# Nanobody design against a Chryseobacterium response regulator receiver domain-containing protein

Target sequence: MKKEYLNVILADDNEGNLILFKNILQEFKVQVKVKTFCNGKDLMTYLNENIVVPEVVFLNYYLPLKNSMECLSEIKSDQKFDPMTIIVFNEDLSYEQEEEAFVTGANVIMKTPDNYRDMKKSITDIISITWQYHTSGLNKNNFIMKV

Starting nanobody (both chains are numbered sequentially): QVQLQESGGGLVAAGGSLRLSCAASGNTDKLYIMGWYRQAPGKERELVASILYGGRADYADSVKGRFTISRDNAKNTVYLAMASLKPEDTAVYYCAARKGSIGFRGVYLESLYDYWGQGTQVTVSS

Co-folded model of the target and the binder:
């Protein structure tokens, strides 16, 4: 294991969500570095120009300038990003949007909870699973983890 | 506060079919993920199939094309239709479920599931 922390991207144009996610992520014992983007264009510019690939991307279904499904399609067209865990989230995801996201290549769908406790649990579960994959030697092709 | 009850197991000849059911009772709102695991004698428990509330299903490679998972959200019941059964399908089949708002694509993590049934035996004779 060469990393001492997880690089996490959060793409959401809602300032309240950005603050909430960062607060939850700062509570973890595992070190998490969070970088935020409020539109799809800036997100993709960063991903394409940066040598270091983040471990986790939280992508709100609705993003301005370049929508989330366009971003996801571009990400999935480049093998450089294959190791990333991508979460598509929103408060009001329809089942059609859920299916679209999975077909496009999302690993996780999060229908954003309406309360702090459930939100923290959801984000904690996603980060914990990703950290275990990163530190235990499991690869993305072996999704089974016994407790 | 959710109880899962499997049914439909039994003895069947190779090439035969069975349909398992799992009814959830108790506080069953928002059972977002439901699935089936199995454990053969002397082996570790493994995922068979999972299904999200919206209907997206994922299968282990060993059962693709032979097994079909489905769910009835009004009845809080998940089903596993098993066809072309083989002796290696012999196992105790467990129903599992998770509350919450997270759906995973093709994830086989036992730690995701909060609730487990007692299991139902499926025996496939050669």
């Amino acid at each position: 294991m060469k990393k001492e922390y997880l690089n996490v991207i959060l793409a959401d144009d809602n300032e309240g969500n950005l603050i909430l996610f960062k607060n939850i992520l700062q509570e973890f014992k595992v070190q998490v570095k969070v970088k935020t983007f409020c539109n799809g264009k800036d997100l993709m510019t960063y991903l394409n120009e940066n040598i270091v690939v983040p471990e986790v991307v939280f992508l709100n279904y609705y993003l301005p300038l370049k929508n989330s499904m366009e971003c996801l399609s571009e990400i999935k067209s480049d093998q450089k990003f294959d190791p990333m865990t991508i979460i598509v989230f929103n408060e009001d995801l329809s089942y059609e949007q859920e299916e679209e996201a999975f077909v496009t290549g999302a690993n996780v769908i999060m229908k954003t909870p309406d309360n702090y406790r459930d939100m923290k649990k959801s984000i904690t579960d996603i980060i914990s699973i990703t950290w275990q994959y990163h530190t235990s030697g499991l690869n993305k092709n072996n999704f089974i983890m016994k407790v | 506060q959710v109880q899962l009850q499997e049914s439909g197991g039994g003895l069947v000849a190779a090439g035969g079919s069975l349909r398992l059911s799992c009814a959830a009772s108790g506080n069953t709102d928002k059972l977002y993920i439901m699935g089936w695991y199995r454990q053969a004698p002397g082996k570790e428990r493994e995922l068979v199939a999972s299904i999200l509330y919206g209907g997206r299903a994922d299968y282990a490679d060993s059962v693709k094309g032979r097994f079909t998972i489905s769910r009835d959200n009004a009845k809080n019941t998940v089903y596993l239709a098993m066809a072309s059964l083989k002796p290696e399908d012999t196992a105790v089949y467990y129903c599992a479920a998770r509350k919450g708002s997270i759906g995973f694509r093709g994830v086989y993590l036992e730690s995701l599931y909060d609730y487990w049934g007692q299991g139902t035996q499926v025996t496939v004779s050669s």

Every structure and outcome here is a computed prediction, with nothing measured in the lab.

## 1. Y53R, S101Y and G103L

With Y53R in CDR2 and S101Y and G103L in CDR3, predicted binding is reduced. In the parent, Tyr53 rests on target Tyr95, while Ser101 and Gly103 form backbone hydrogen bonds with target Lys111 and Ile109. Larger side chains may crowd this close pairing, but the mutant has no reliable pose to inspect. The starting design remains the parent.

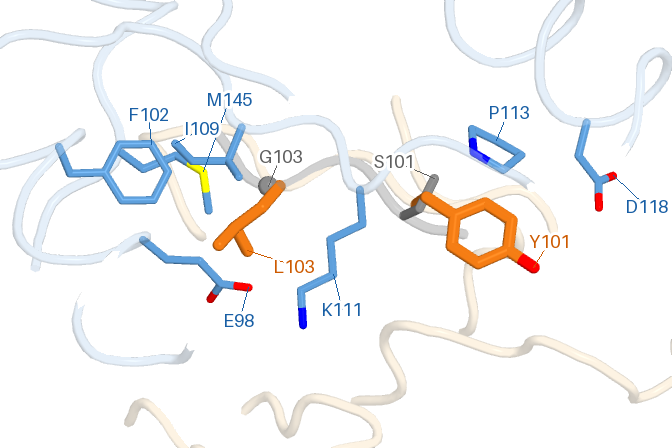
S101Y and G103L near target Phe102, Ile109 and Lys111, with old side chains gray, new ones orange and target residues blue. Throughout, dashed lines are the polar contacts of just the one model drawn; the discussion ignores those that don't recur across predictions.

## 2. R98Y and I102V

The CDR3 mutations R98Y and I102V improve predicted binding. Arg98 forms a salt bridge with target Asp125 but sits near the like charge of target Lys121. Tyr98 hydrogen-bonds to Asp125 and lies against it, presumably avoiding the repulsion. Val102 keeps isoleucine's contacts with target Ser122 and Ile126 and adds Met110, while binder Ser101 gains a hydrogen bond to Ser122. Either mutation could be responsible, and both carry forward.

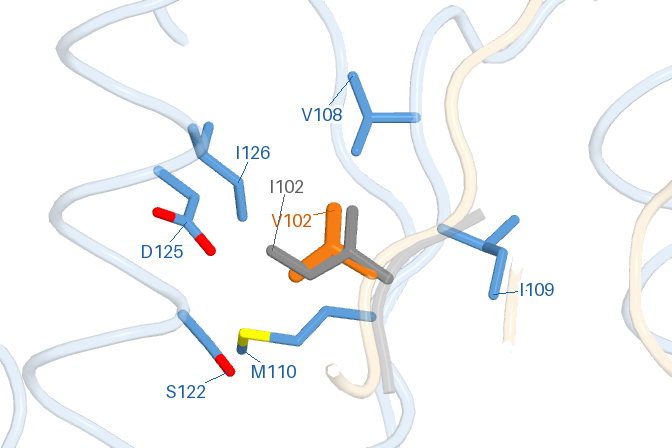
I102V beside target Met110, Ser122 and Ile126.

## 3. G103A

G103A leaves predicted binding essentially unchanged. Ala103 preserves the backbone bond to Ile109 on the target's strand and meets target Phe102, which loses its contact with binder Leu52. A methyl group seems to fit without net benefit, so the parent keeps glycine.

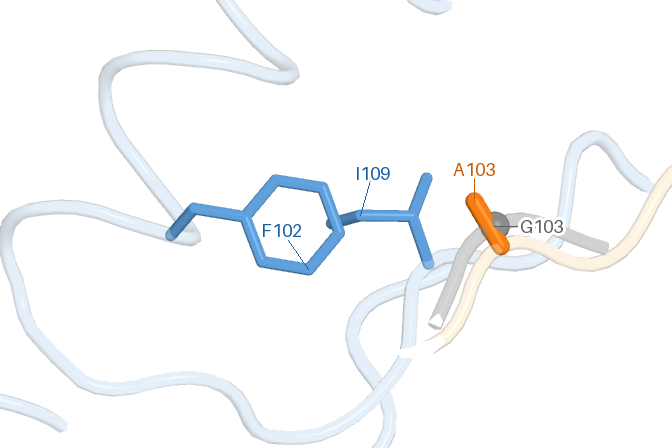
G103A with target Phe102 and Ile109.

## 4. G103A, L109F and S111N

Combining G103A, L109F and S111N in CDR3 makes little difference to predicted binding. Ala103 behaves as before. Phe109 retains leucine's contact with target Ile129 and trades Tyr133 for Met145 and Val147. Asn111 gives up serine's faint contact with target Gln132, and binder Tyr98 loses its hydrogen bond to Asp125. Gains and losses may cancel, and the parent stands.

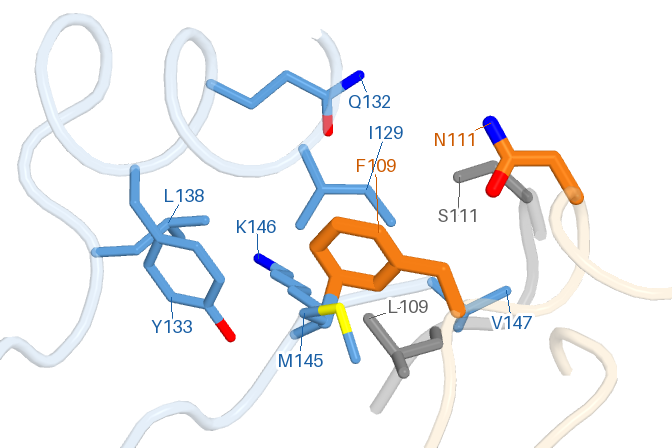
L109F and S111N near target Ile129, Gln132, Tyr133 and Met145.

## 5. S101I and L112G

Predicted binding is much weaker with S101I and L112G, both in CDR3. Isoleucine lacks the hydroxyl with which Ser101 can bond to target Ser122, and glycine removes the side chain that Leu112 lays across target Asp125 and Ile129. Either loss could matter, but no dependable pose emerges. Neither mutation is kept.

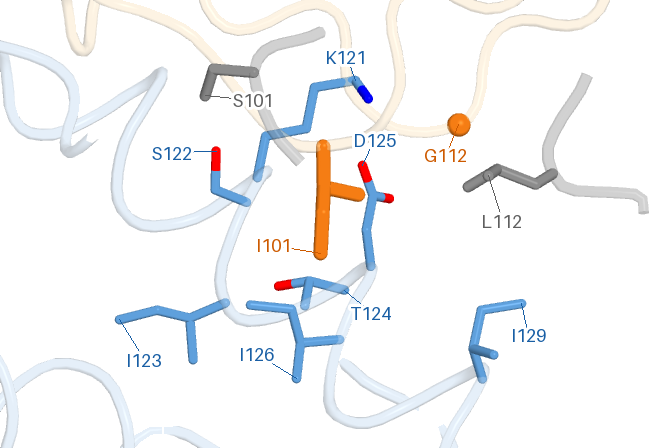
S101I and L112G, laid onto the parent's pose, near target Ser122, Asp125 and Ile129.

## 6. L112N

L112N alone is expected to hurt. Asn112 still reaches target Ile129 but no longer touches Asp125. A polar amide is probably a poorer cover for the hydrophobic isoleucine, and Leu112 stays.

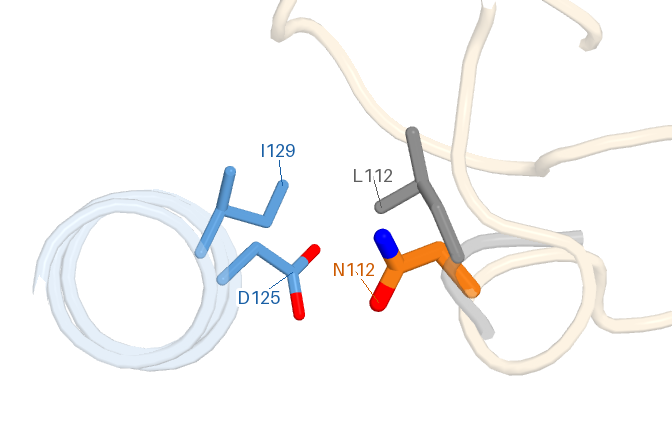
L112N beside target Asp125 and Ile129.

## 7. G103S

Under G103S, predicted binding is weaker. Ser103 keeps the backbone bond to target Ile109, touches target Phe102 and hydrogen-bonds to target Glu98, which loses its bond with binder Tyr32. Since alanine is tolerated, the cost may come from confining a polar group in this tight spot. Serine is dropped.

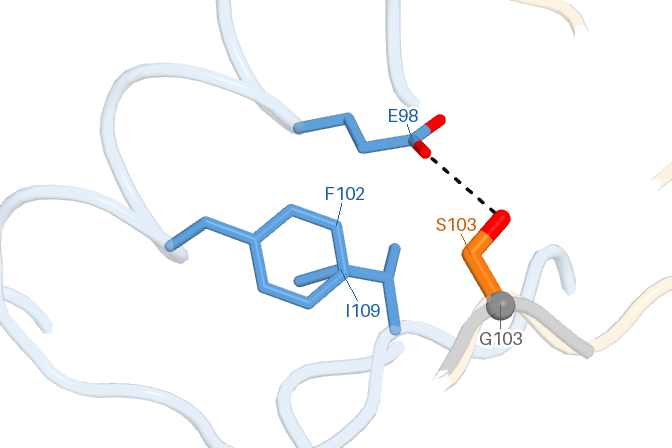
G103S with target Glu98, Phe102 and Ile109.

## 8. G103D

G103D reduces predicted binding. The backbone bond survives, but Asp103 places a negative charge near target Glu98 and against the ring of target Phe102, both likely unfavorable. Binder Tyr32 and Leu52 lose contacts, and new ones from binder Val107 to target Phe143 and Ile144 apparently do not compensate. Gly103 remains.

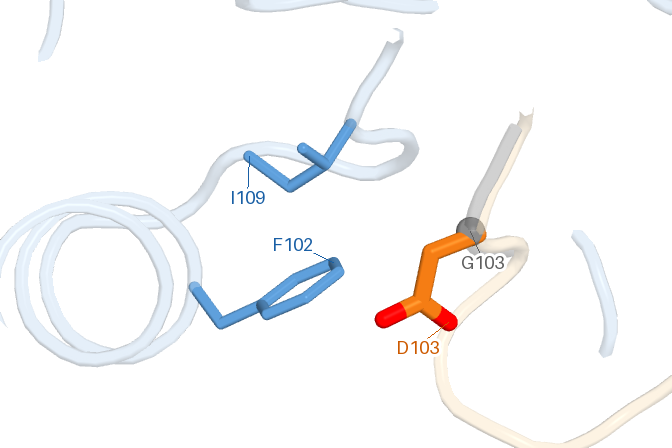
G103D next to target Phe102 and Ile109.

## 9. Y98K, K99D and G103A

The CDR3 mutant carrying Y98K, K99D and G103A has weaker predicted binding. Lys98 replaces tyrosine's hydrogen bond to target Asp125 with a salt bridge, but brings positive charge back near target Lys121. Asp99, like the lysine it replaces, only grazes the target, and Ala103 makes its usual contacts. G103A is neutral alone, so suspicion falls on the two charge changes. The parent is retained.

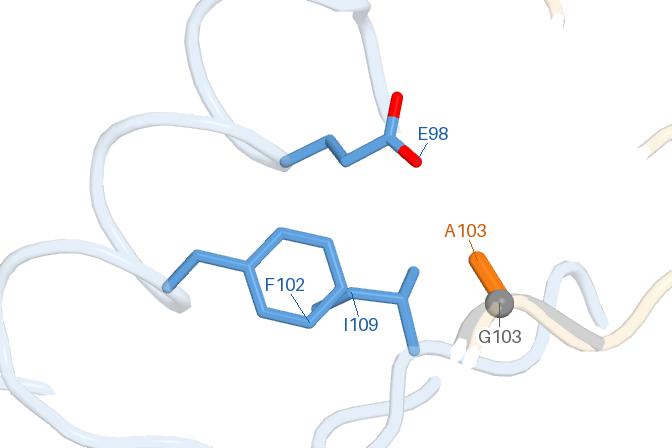
G103A near target Glu98, Phe102 and Ile109.

## 10. K99G, G106F and L109F

Together, K99G, G106F and L109F in CDR3 strengthen predicted binding. Gly99 gives up a marginal contact with target Lys121. Phe106 brushes target Tyr133, Asn142 and Phe143, where glycine had no lasting contact. Leu109 touched target Ile129 and Tyr133, whereas Phe109 spreads over Gln132, Tyr133, Ser136 and Leu138. Binder Val107 also settles onto Ile129 and Phe143.

Broader coverage of this helix end and the following loop plausibly explains the gain. L109F brought none in the company it had in mutant 4, so the credit belongs to the set, which becomes the new parent.

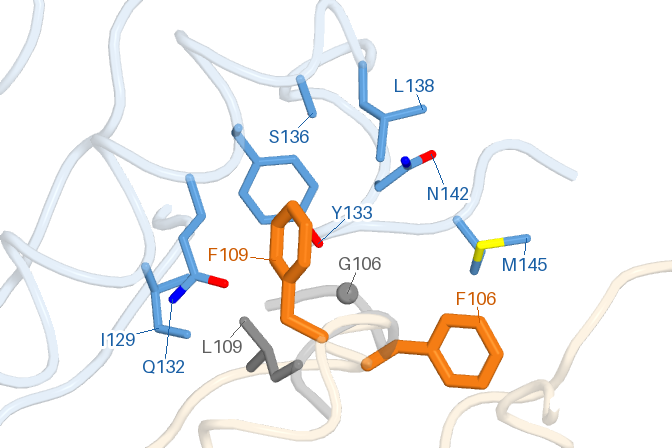
L109F and G106F near target Gln132, Tyr133, Ser136 and Leu138, with the old binder laid onto the new pose.

## 11. Y98K and Y108W

Pairing Y98K with Y108W in CDR3 sharply reduces predicted binding. Lys98 again bridges to target Asp125 while sitting near Lys121. Tyr108 lies on target Tyr133 and Leu138, but the bulkier Trp108 moves to Ile144 and Val147 and bonds to the backbone of Phe143. Binder Val107 loses its hold on Ile129 and Phe143. Repulsion and disturbed packing may both contribute, and the mutant is discarded.

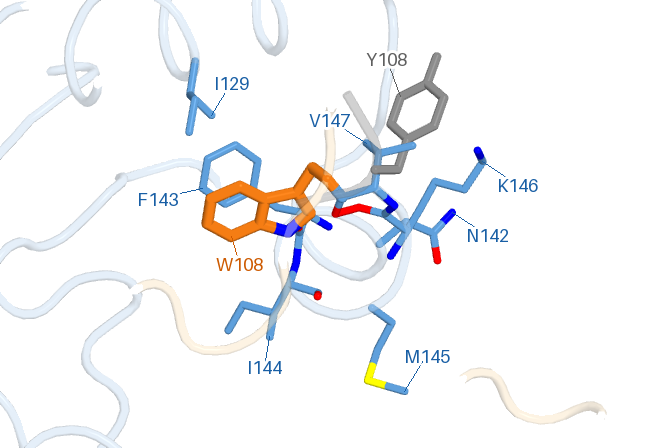
Y108W near target Phe143, Ile144 and Val147.

## 12. F109S and S111K

F109S with S111K is expected to hurt. Ser109 loses all of the ring's packing on target Gln132, Tyr133, Ser136 and Leu138, and binder Lys111 does not reproduce serine's hydrogen bond to Gln132. The lost aromatic surface seems the larger cost, though the two are not separated. The parent holds.

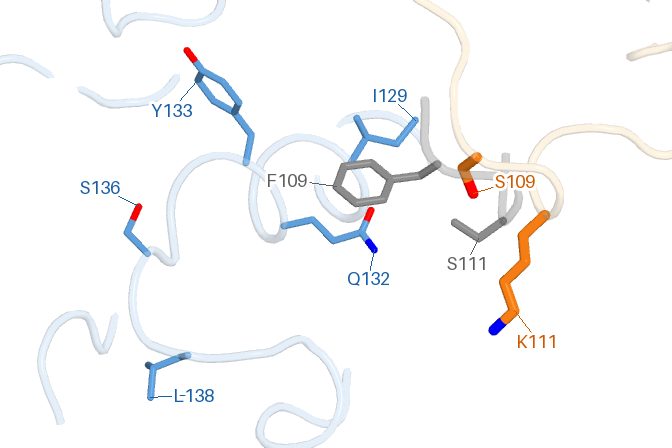
F109S and S111K beside target Gln132, Tyr133, Ser136 and Leu138.

## 13. Y32Q

With Y32Q in CDR1, predicted binding is improved. Tyr32 hydrogen-bonds to target Glu98, while Gln32 makes no persistent target contact. Meanwhile binder Arg105 gains hydrogen bonds to the backbone of target Phe102 and Asn107, and binder Tyr108 loses one to Tyr133. Removing the ring may let CDR3 seat better, though this is an indirect explanation. Gln32 carries forward.

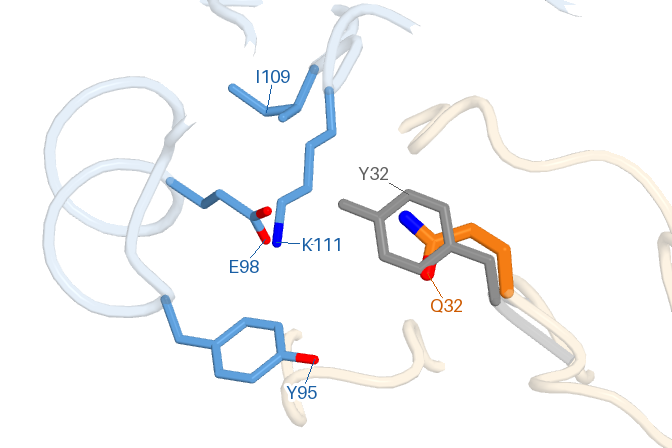
Y32Q near target Tyr95, Glu98 and Lys111.

## 14. F106T

Predicted binding falls steeply with F106T. Phe106 only skims target Phe143 and Met145, and Thr106 only skims Asn142, so direct contacts hardly explain the drop. Binder Val107 loses its packing on target Ile129, suggesting that the ring supports the shape of CDR3. Phe106 is kept.

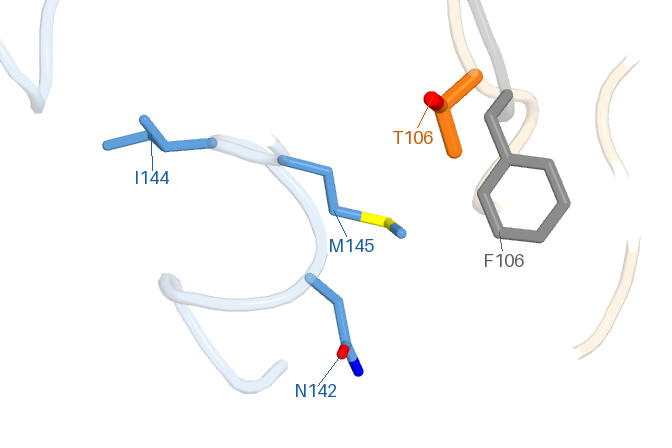
F106T near target Asn142, Ile144 and Met145.

## 15. V102I

Restoring the original residue through V102I makes predicted binding far weaker. Ile102 touches target Ser122 and Ile126 as valine does, and also Met110. However, binder Ser101 loses its bond to Ser122, Phe104 its contact with Asp125, and Arg105 its bond to the backbone of target Phe102. One extra carbon may be enough to displace the loop. Val102 stays, and this result suggests that it contributed to mutant 2.

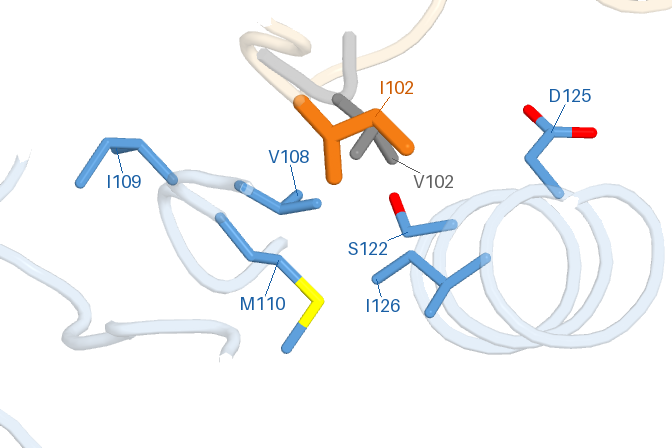
V102I beside target Met110, Ser122 and Ile126.

## 16. F104S and F109D

The CDR3 pair F104S and F109D greatly reduces predicted binding. Phe104 spans target Val108, Asp125, Ile126 and Ile129. Ser104 keeps only Val108 and Ile129 of these, adding hydrogen bonds to Tyr133 and the Asn107 backbone. Asp109 exchanges broad packing for a salt bridge with target Lys140, and the pose shifts. The new polar contacts apparently cannot replace two aromatic anchors, and both phenylalanines remain.

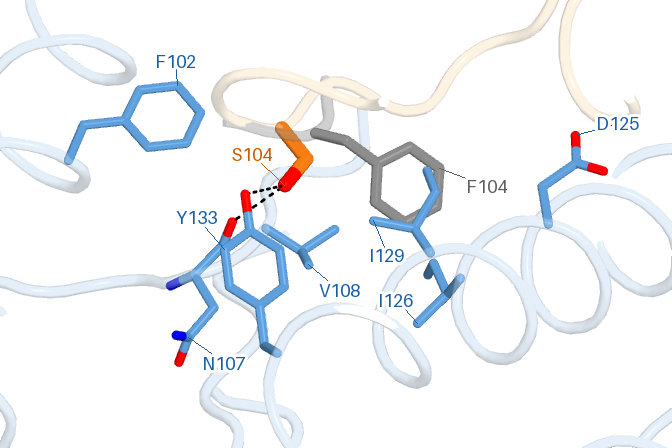
F104S among target Val108, Ile126, Ile129 and Tyr133.

## 17. Y59S and S111N

For Y59S in CDR2 with S111N in CDR3, predicted binding is about the same. Neither tyrosine nor serine at binder position 59 engages the target steadily, and Asn111 preserves serine's hydrogen bond to target Gln132. The parent is not replaced.

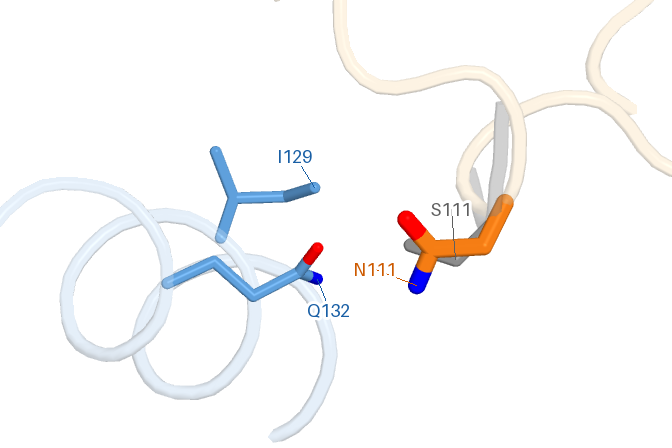
S111N with target Ile129 and Gln132.

## The best design and what the target favors

Mutant 13 is the best overall, carrying Y32Q, R98Y, K99G, I102V, G106F and L109F. Its interface is modelled with confidence, and its predicted binding is far stronger than the starting design's.

Final sequence: QVQLQESGGGLVAAGGSLRLSCAASGNTDKLQIMGWYRQAPGKERELVASILYGGRADYADSVKGRFTISRDNAKNTVYLAMASLKPEDTAVYYCAAYGGSVGFRFVYFESLYDYWGQGTQVTVSS

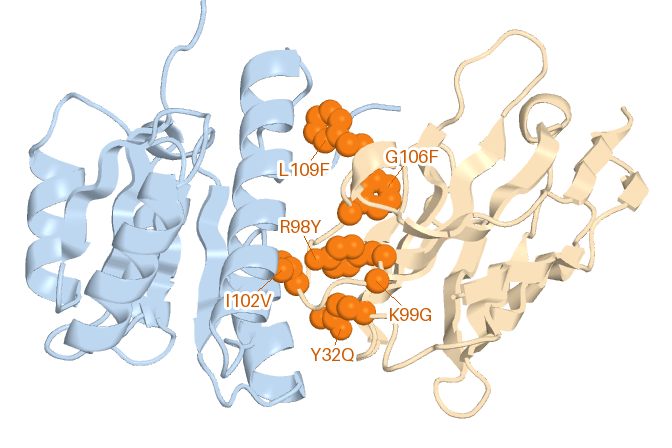
The final complex, with the target pale blue, the binder pale orange and side chains that differ from the start as orange spheres.

The predictions favor a CDR3 that pairs with the target's strand at Ile109 and covers the helix from Ser122 to Ser136. Binder Phe104, Val107, Tyr108, Phe109 and Leu112 supply the aromatic and aliphatic cover, centered on target Ile129 and extending to Leu138 and Phe143. Phenylalanine is also preferred over threonine at binder position 106, despite little direct contact.

Where the chains come close, small residues are favored: valine at binder position 102, glycine or alanine at 103, and probably serine at 101. Neutral hydrogen-bonding side chains suit the edges, with binder Tyr98 facing target Asp125 and serine or asparagine at 111 facing Gln132. Around target Phe102, the model retains binder Leu52, Arg105 and Arg56, the last also bridging to target Glu99. At binder position 32, glutamine is preferred to tyrosine.

The predictions argue against extra bulk at binder position 102 and polar or acidic groups at 103. From combined mutations, they also caution against positive charge at 98, tryptophan at 108, and trading the rings at 104 and 109 for polar contacts.